Nanobody variants modelled against prefoldin subunit 1

Target, prefoldin subunit 1 from Arthrodermataceae: MSIPNEALQKLVQEIESQAVAAQQQINVVRTQITTKQREMRLLELTSGEIGQVPNGTNVYEGVGKMFVATPIDRVNTRLSKETKELKTEVATLEKRLHYLETTHKNSREHIEQMLRSGGRS

Starting nanobody (VHH): EVQLVESGGGLVQPGRSLTLSCAASGSTSSLYNDGWYRQAPGKQRELVAAIIFFDTNYADSVKGRFTISRDNAKNSIYLQMNSLRPEDTALYYCARQGLFEEDPKYWGQGTQVTVSS

Modelled complex:
Amino acid sequence: MSIPNEALQKLVQEIESQAVAAQQQINVVRTQITTKQREMRLLELTSGEIGQVPNGTNVYEGVGKMFVATPIDRVNTRLSKETKELKTEVATLEKRLHYLETTHKNSREHIEQMLRSGGRS
Amino acid sequence: EVQLVESGGGLVQPGRSLTLSCAASGSTSSLYNDGWYRQAPGKQRELVAAIIFFDTNYADSVKGRFTISRDNAKNSIYLQMNSLRPEDTALYYCARQGLFEEDPKYWGQGTQVTVSS
Repeated sequence: MSIPNEALQKLVQEIESQAVAAQQQINVVRTQITTKQREMRLLELTSGEIGQVPNGTNVYEGVGKMFVATPIDRVNTRLSKETKELKTEVATLEKRLHYLETTHKNSREHIEQMLRSGGRS
Repeated sequence: EVQLVESGGGLVQPGRSLTLSCAASGSTSSLYNDGWYRQAPGKQRELVAAIIFFDTNYADSVKGRFTISRDNAKNSIYLQMNSLRPEDTALYYCARQGLFEEDPKYWGQGTQVTVSS
């Protein structure tokens, strides 16, 4: 049986090509989420270590090539801000991941519909 | 670089019809999801009609009155607007996005549609 619809075949190939690219994006986004979740875990552990230090104590922070004594309250504020920023970034990435995965799954259904419709013509 | 140019807007009386056209230029080797959006003064831009893969979707306010279509050979997208109402008055934008992208990447400049007695 010849493939009587070269236009249909071309459309399917284009969808599949973009779906492969989308799968690569899915893989990248998953890695970004995992990396940021690991960063949040490290901030949580650091906060736990800082919480064992008496109030009013300074801790040493790296600032460029130097260490600077920094009040614990300032460190805790920074850690909280960084954690909030990471949570927001992960939420954005999870939304993007959900969209990519859903659209990728639906693309197979669209291809099947196209092939069924093309078979009727 | 994809460029989109809308045309066909104008002033029409309620109940009349109007056809909007959007000419796309640039790379034509990829398939896109295409759509028409509109923005009335003081309101947010809203989706009117879209072609997602090969399925058409419409805002509830325009279902049965508007029809989106696409001619891939001419790289053009159309919006047939029937039974126009004053509430359809807005600046209409053509938009184009990749098949797997959540948001449009390319937008036209818009064409004004005014429905008034």

The starting site was a helical surface formed by two stretches of the target, Leu11 to Ala22 and Lys95 to Met114. Binder Leu31 (CDR1), Phe53 (CDR2) and Leu99 (CDR3) gathered around target Ile15. Binder Phe100 spanned both stretches, Phe54 lay against target Met114, and Glu101 and Glu102 met target Tyr99. Residues are numbered sequentially along each chain, without an antibody numbering scheme.

Every structure and binding outcome here was computed, and nothing was measured. A script chose the edits and applied each step to the best design so far.

Step 1 changed binder Leu31 to Ser and Phe100 to Tyr, and computed binding went down sharply. Leu31 had rested on target Leu11 and Ile15, while Phe100 had sat among target Gln18, Ala19, Ala22, Thr103, His104 and Ser107. The variant could not be placed reliably. Serine removes nonpolar surface and tyrosine brings a hydroxyl that needs room and a partner, so either edit could have been responsible.

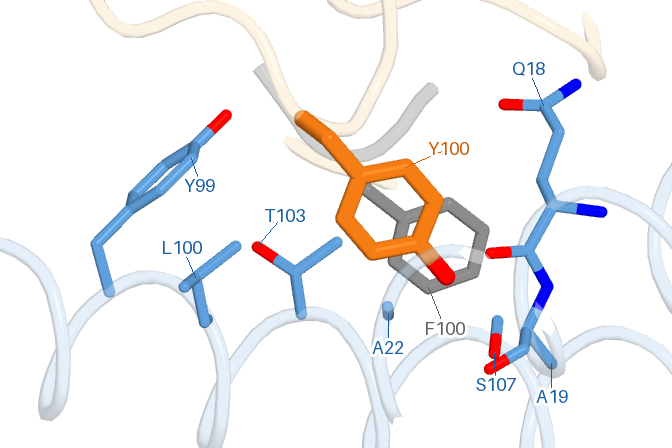
Binder Phe100 to Tyr, with the old side chain gray, the new one orange, and target Gln18, Ala19, Ala22, Thr103 and nearby residues blue. Here and below, any dashes link polar atoms that lie close in one sampled model; the text follows the consensus of the predictions, so the two can differ.

In step 2, binder Asp55 to Tyr and Leu99 to Glu were predicted to weaken binding greatly. Asp55 in CDR2 had only grazed target His110, whereas Leu99 had covered target Ile15 and Gln18 and hydrogen-bonded to Gln18 through its backbone. No dependable complex emerged. A carboxylate beside the nonpolar Ile15 is a plausible cause, although the edits were not separated.

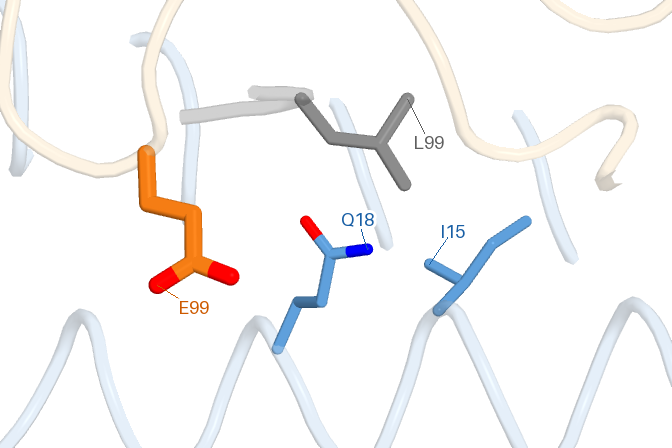
Binder Leu99 to Glu, overlaid on the earlier pose beside target Ile15 and Gln18.

Step 3 paired binder Phe53 to Ser with Glu101 to Gly and underperformed badly in silico, leaving the binding mode uncertain. The Phe53 ring had touched target Ile15, Thr103, Ser107 and His110, a span that serine cannot cover. Glu101 had bonded to target Tyr99 through its backbone. Glycine can make that bond too, but its flexibility may have loosened CDR3.

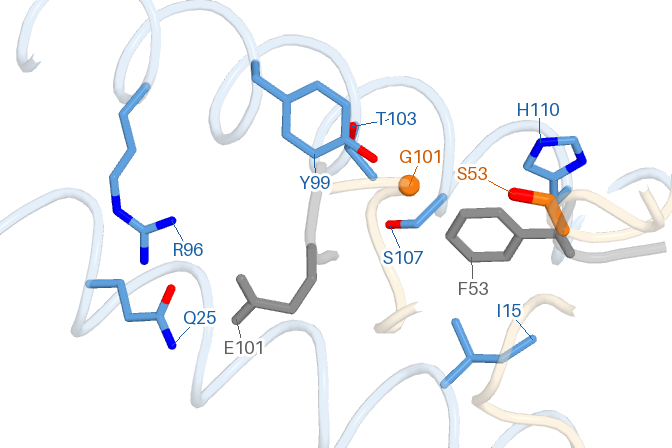
Binder Phe53 to Ser and Glu101 to Gly, overlaid on the earlier pose near target Ile15, Tyr99, Thr103 and His110.

With binder Leu31 to Phe and Phe100 to Tyr in step 4, the modelled interface deteriorated severely, and no trustworthy pose remained. Position 31 stayed hydrophobic this time, though a ring may fit poorly against target Leu11 and Ile15. Sharing Tyr100 with step 1 cast suspicion on the added hydroxyl, but that edit was never tested alone.

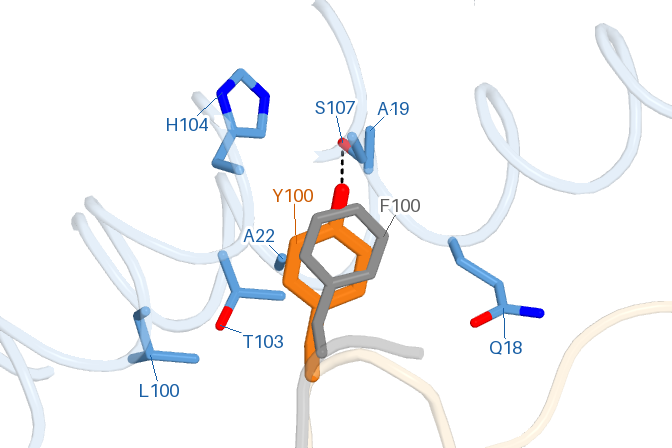
Binder Phe100 to Tyr among target Gln18, Ala19, Ala22, Thr103, His104 and Ser107.

Step 5, binder Phe53 to Arg with Glu102 to Asp, was predicted to destabilize the complex. Glu102 had formed a salt bridge with target Lys95 and leaned on target Tyr99. Aspartate keeps the charge with less reach, and arginine puts a charge where a ring had met target Ile15. Either might have mattered, but the variant's placement was too uncertain to tell. The starting design remained the best so far.

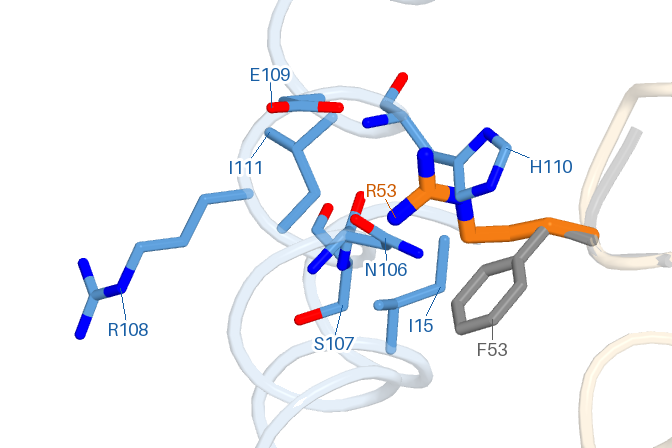
Binder Phe53 to Arg, overlaid on the earlier pose near target Ile15, Asn106, Ser107 and His110.

Step 6 changed binder Ser30 to Lys, and computed binding went up. The short serine in CDR1 had hardly reached target Glu14, whereas lysine lay against it. The longer side chain probably added contact surface, and its positive charge suits an acidic neighbour, although no salt bridge was seen. Lys30 was carried forward.

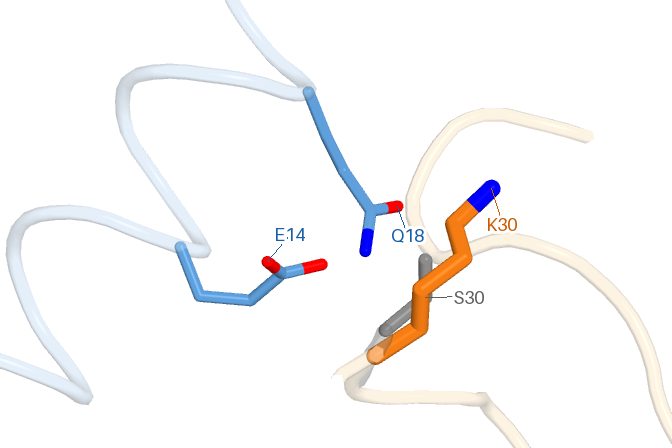
Binder Ser30 to Lys beside target Glu14 and Gln18.

In step 7, binder Glu102 to Pro underperformed the Lys30 design in silico and was set aside. Both glutamate and proline rested against target Tyr99, and the earlier salt bridge was already absent from the Lys30 model. The contacts therefore did not explain the drop, though proline's restricted backbone may have suited CDR3 poorly in this pose.

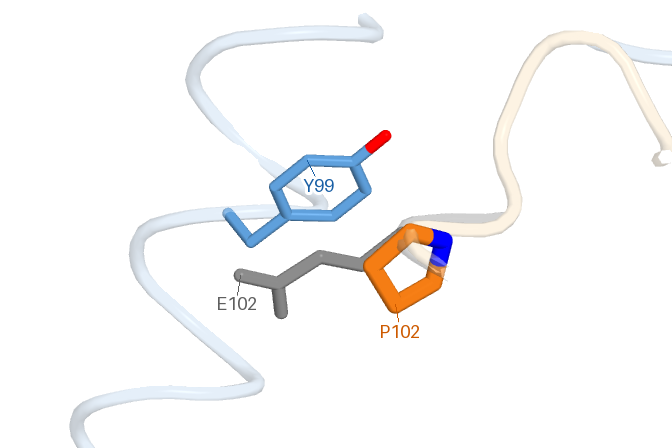
Binder Glu102 to Pro beside target Tyr99.

Binder Leu99 to Thr and Phe100 to Asn, combined in step 8, were predicted to weaken binding substantially. These adjacent CDR3 residues had covered the target surface from Ile15 to Ala22, with Phe100 also reaching across to Thr103, His104 and Ser107. The variant had no reliable pose, probably because smaller, more polar side chains left much of that surface uncovered.

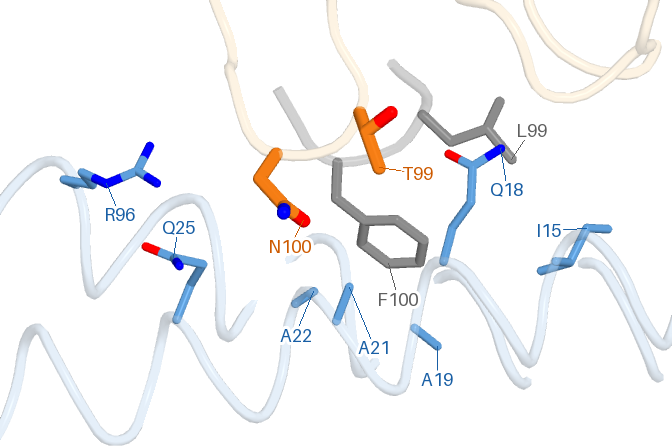
Binder Leu99 to Thr and Phe100 to Asn, overlaid on the earlier pose near target Ile15, Gln18, Ala19 and Ala22.

Step 9 introduced binder Phe54 to Val and Asp55 to Leu, and the modelled interface deteriorated markedly. In the best design so far, Phe54 touched target Ile15 and Met114, while Asp55 only brushed target His110. The variant's position could not be established. Valine may have been too short to replace the ring, and the neighbouring leucine evidently did not compensate.

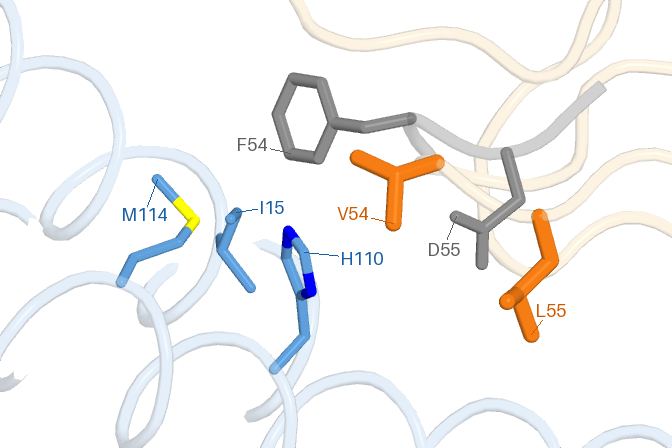
Binder Phe54 to Val and Asp55 to Leu near target Ile15, His110 and Met114.

Step 10 changed only binder Leu99 to Ile, and computed binding went down steeply. Leucine had fitted against target Ile15 and Gln18, but its isomer gave no credible complex. The two have the same size and similar hydrophobicity, and isoleucine branches closer to the backbone. This position therefore seemed to depend on side-chain shape, or on the loop conformation that leucine allows.

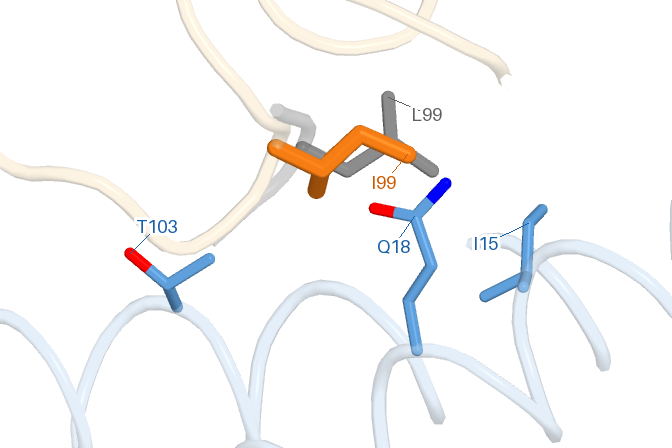
Binder Leu99 to Ile near target Ile15, Gln18 and Thr103.

In step 11, binder Lys30 to Tyr and Phe54 to Asn were predicted to stabilize the complex. Position 30 left target Glu14, with the tyrosine lying on target Leu11 and Met114 and its backbone hydrogen-bonding to target His110. Position 54 gave up target Ile15 and Met114 for a hydrogen bond to Gln113. In effect, an aromatic ring from CDR1 took over the methionine that CDR2 had covered.

The pose shifted as well. Binder Phe53 gained contact with target Asn106, and new hydrogen bonds joined binder Asp55 to target Asn106 and binder Gln97 to target Tyr99. Target Gln18 lost its bonds to the backbones of binder Leu31 and Leu99, along with its packing against Leu99. The gain may have reflected this whole rearrangement, and both edits were carried forward.

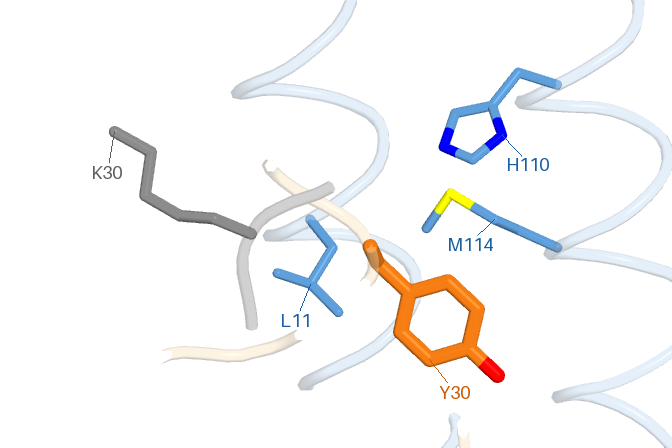
Binder Lys30 to Tyr near target Leu11, His110 and Met114, with the old binder overlaid on the new pose.

Step 12, binder Leu99 to Gln, underperformed by a wide margin in silico and yielded no dependable pose. After the shift, Leu99 had still rested on target Ile15, which offers an amide no side-chain hydrogen bond. Together with the isoleucine result, this suggested that the position needed both the nonpolar character and the shape of leucine.

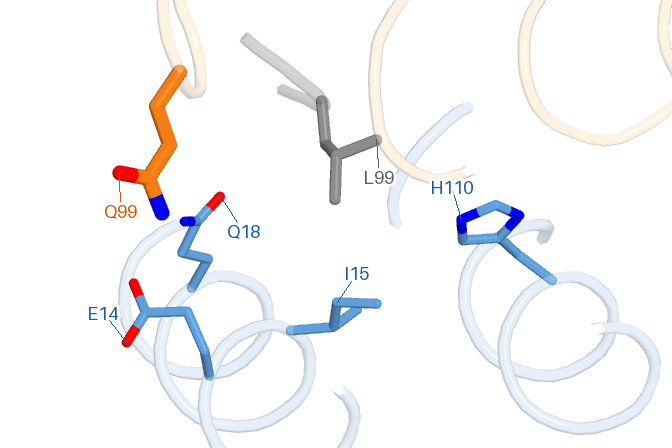
Binder Leu99 to Gln, overlaid on the earlier pose near target Glu14, Ile15, Gln18 and His110.

When step 13 changed binder Tyr30 to Arg and Asn54 to Ser, computed binding went far down, and the binder could not be located with confidence. Arginine is probably a poor substitute for a ring on the nonpolar target Leu11 and Met114, and serine may be too short to bond with target Gln113. Their separate effects remained unknown.

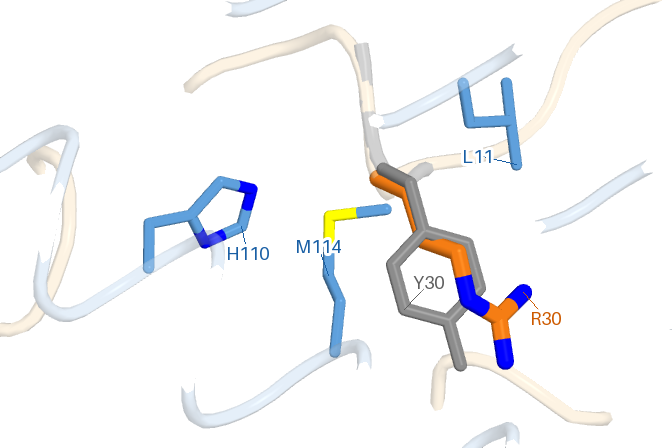
Binder Tyr30 to Arg, overlaid on the earlier pose near target Leu11, His110 and Met114.

Step 14 combined binder Asn54 to Phe with Gly98 to Arg and left computed binding essentially unchanged. Phenylalanine exchanged the hydrogen bond to target Gln113 for packing against Glu109, His110 and Gln113. Gly98 in CDR3 had made no consistent contact, and arginine only skimmed target Gln18 and Tyr99. Position 54 thus appeared to accept either kind of contact, unless the two edits offset each other. Neither was kept.

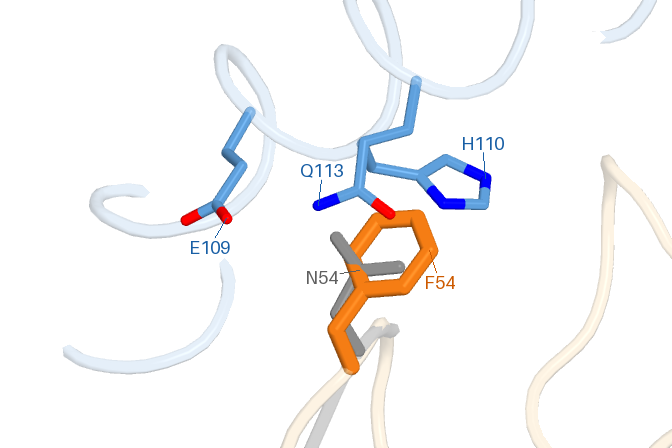
Binder Asn54 to Phe beside target Glu109, His110 and Gln113.

In step 15, binder Tyr30 to Ile was predicted to weaken binding. Isoleucine still touched target Leu11 and Met114, but the backbone hydrogen bond to target His110 disappeared, and binder Leu31 came away from target Ile15. Hydrophobicity alone therefore seemed insufficient, and the tyrosine ring may also have held CDR1 in a position that served its neighbour.

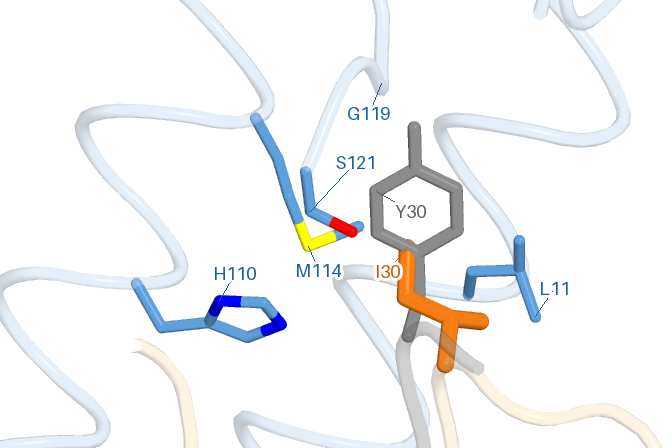
Binder Tyr30 to Ile near target Leu11, His110 and Met114.

Step 16 changed binder Ile52 to Leu and Leu99 to Ile, and the modelled interface deteriorated greatly, with no reliable arrangement of the chains. Ile52 in CDR2 had made only glancing contact with target Tyr99 and Thr103, while Leu99 had lain on target Ile15. Step 10 made Ile99 the likelier cause, although that test preceded the shift in pose.

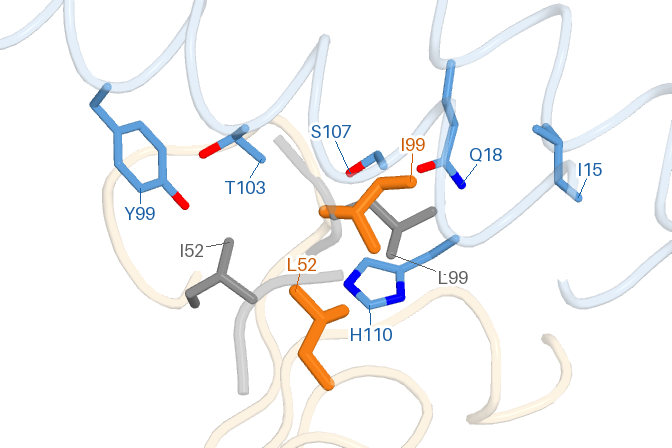
Binder Ile52 to Leu and Leu99 to Ile near target Ile15, Gln18, Tyr99 and Thr103.

Step 17, binder Phe53 to Tyr with Glu102 to Pro, outperformed the best design so far in silico. Tyr53 kept the ring's contacts with target Thr103, Asn106, Ser107 and His110 and added a hydrogen bond to the backbone of Thr103. Pro102 stayed on target Tyr99 and also reached target Arg96, while binder Asp55 lost its bond to target Asn106.

Proline alone had been unfavorable in step 7, so either the new hydroxyl outweighed its cost or proline fitted the shifted pose better. No variant distinguished these explanations, and both edits were carried forward.

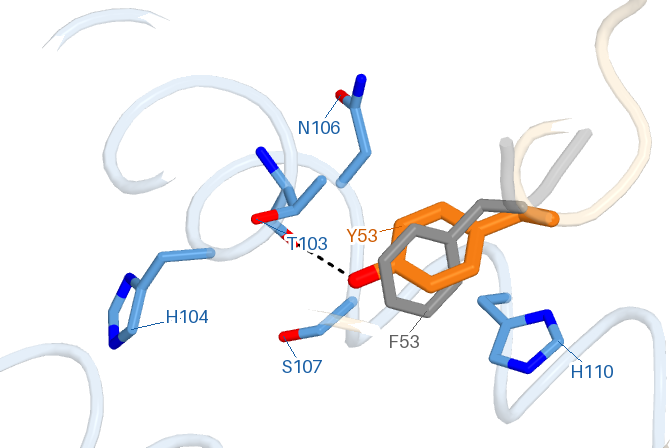
Binder Phe53 to Tyr beside target Thr103, His104, Asn106, Ser107 and His110.

In step 18, binder Tyr53 to Leu and Phe100 to Asn were predicted to destabilize the complex severely. Leucine cannot make the side-chain hydrogen bond to target Thr103, and asparagine lacks the broad face that had extended from target Ile15 to His104 and Ser107. Removing both rings probably took away much of the central packing, though no trustworthy pose was available to show this.

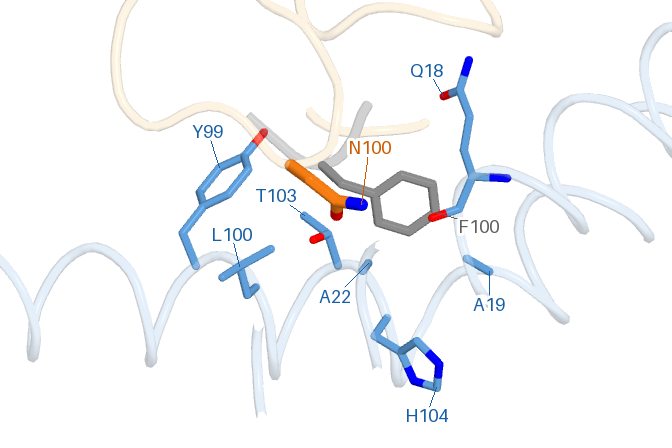
Binder Phe100 to Asn, overlaid on the earlier pose near target Gln18, Ala19, Ala22, Thr103 and His104.

Step 19 changed binder Ile52 to Phe, and computed binding went down heavily. Isoleucine had scarcely touched target Tyr99 and Thr103, whereas phenylalanine lay on target Val75 in a different pose altogether. The larger ring may not have fitted the previous arrangement, which suggests that a residue with little direct contact can still have little room to grow.

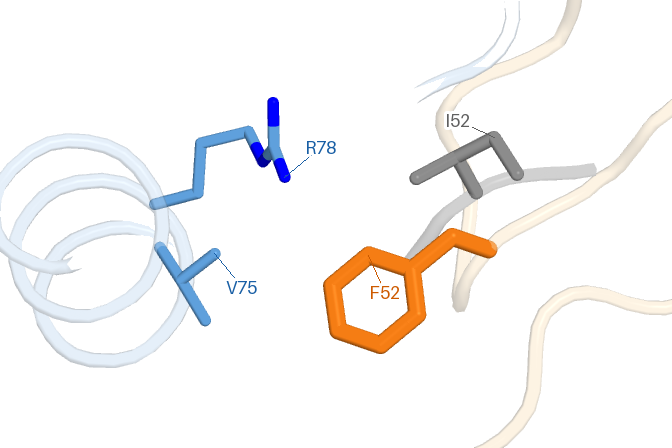
Binder Ile52 to Phe near target Val75 and Arg78, with the old binder overlaid on the new pose.

The best design overall came from step 17: EVQLVESGGGLVQPGRSLTLSCAASGSTSYLYNDGWYRQAPGKQRELVAAIIYNDTNYADSVKGRFTISRDNAKNSIYLQMNSLRPEDTALYYCARQGLFEPDPKYWGQGTQVTVSS

It differed from the start by Ser30 to Tyr, Phe53 to Tyr, Phe54 to Asn and Glu102 to Pro. It far outperformed the starting design in silico, and its interface was predicted with moderate confidence.

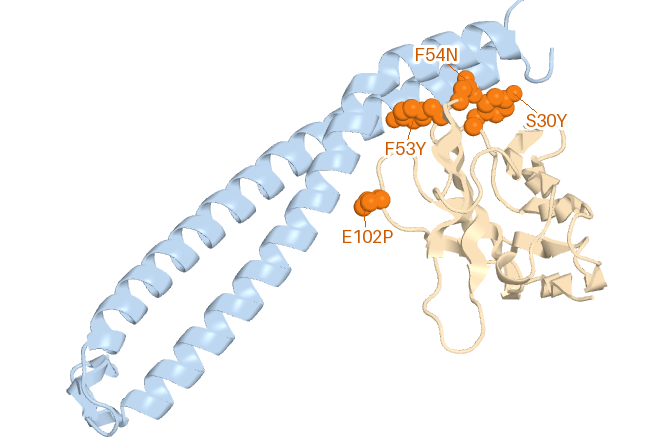
The final complex, with the target pale blue, the binder pale orange and the side chains that differ from the start as orange spheres.

Against this target, the predictions favor a hydrophobic centre that joins the two helical stretches. Binder Leu31 and Leu99 cover target Ile15, and binder Phe100 bridges from target Ile15, Ala19 and Ala22 to Thr103, His104 and Ser107. They favor tyrosine at binder position 30, against target Ile3, Leu11 and Met114, and an aromatic ring at 53, where tyrosine can also bond to the backbone of target Thr103. Around this centre, target Tyr99 takes hydrogen bonds from binder Asn33, Gln97 and the Glu101 backbone. Binder positions 54 and 102 look more adaptable, with asparagine or phenylalanine beside target Gln113, and proline beside target Arg96 and Tyr99 favored only in the design that also had Tyr53.

The predictions argue most directly against isoleucine or glutamine at binder position 99, isoleucine at 30 and phenylalanine at 52. They also disfavor replacing Leu31 or Phe100 and removing the ring at 53, although that evidence came only from paired edits.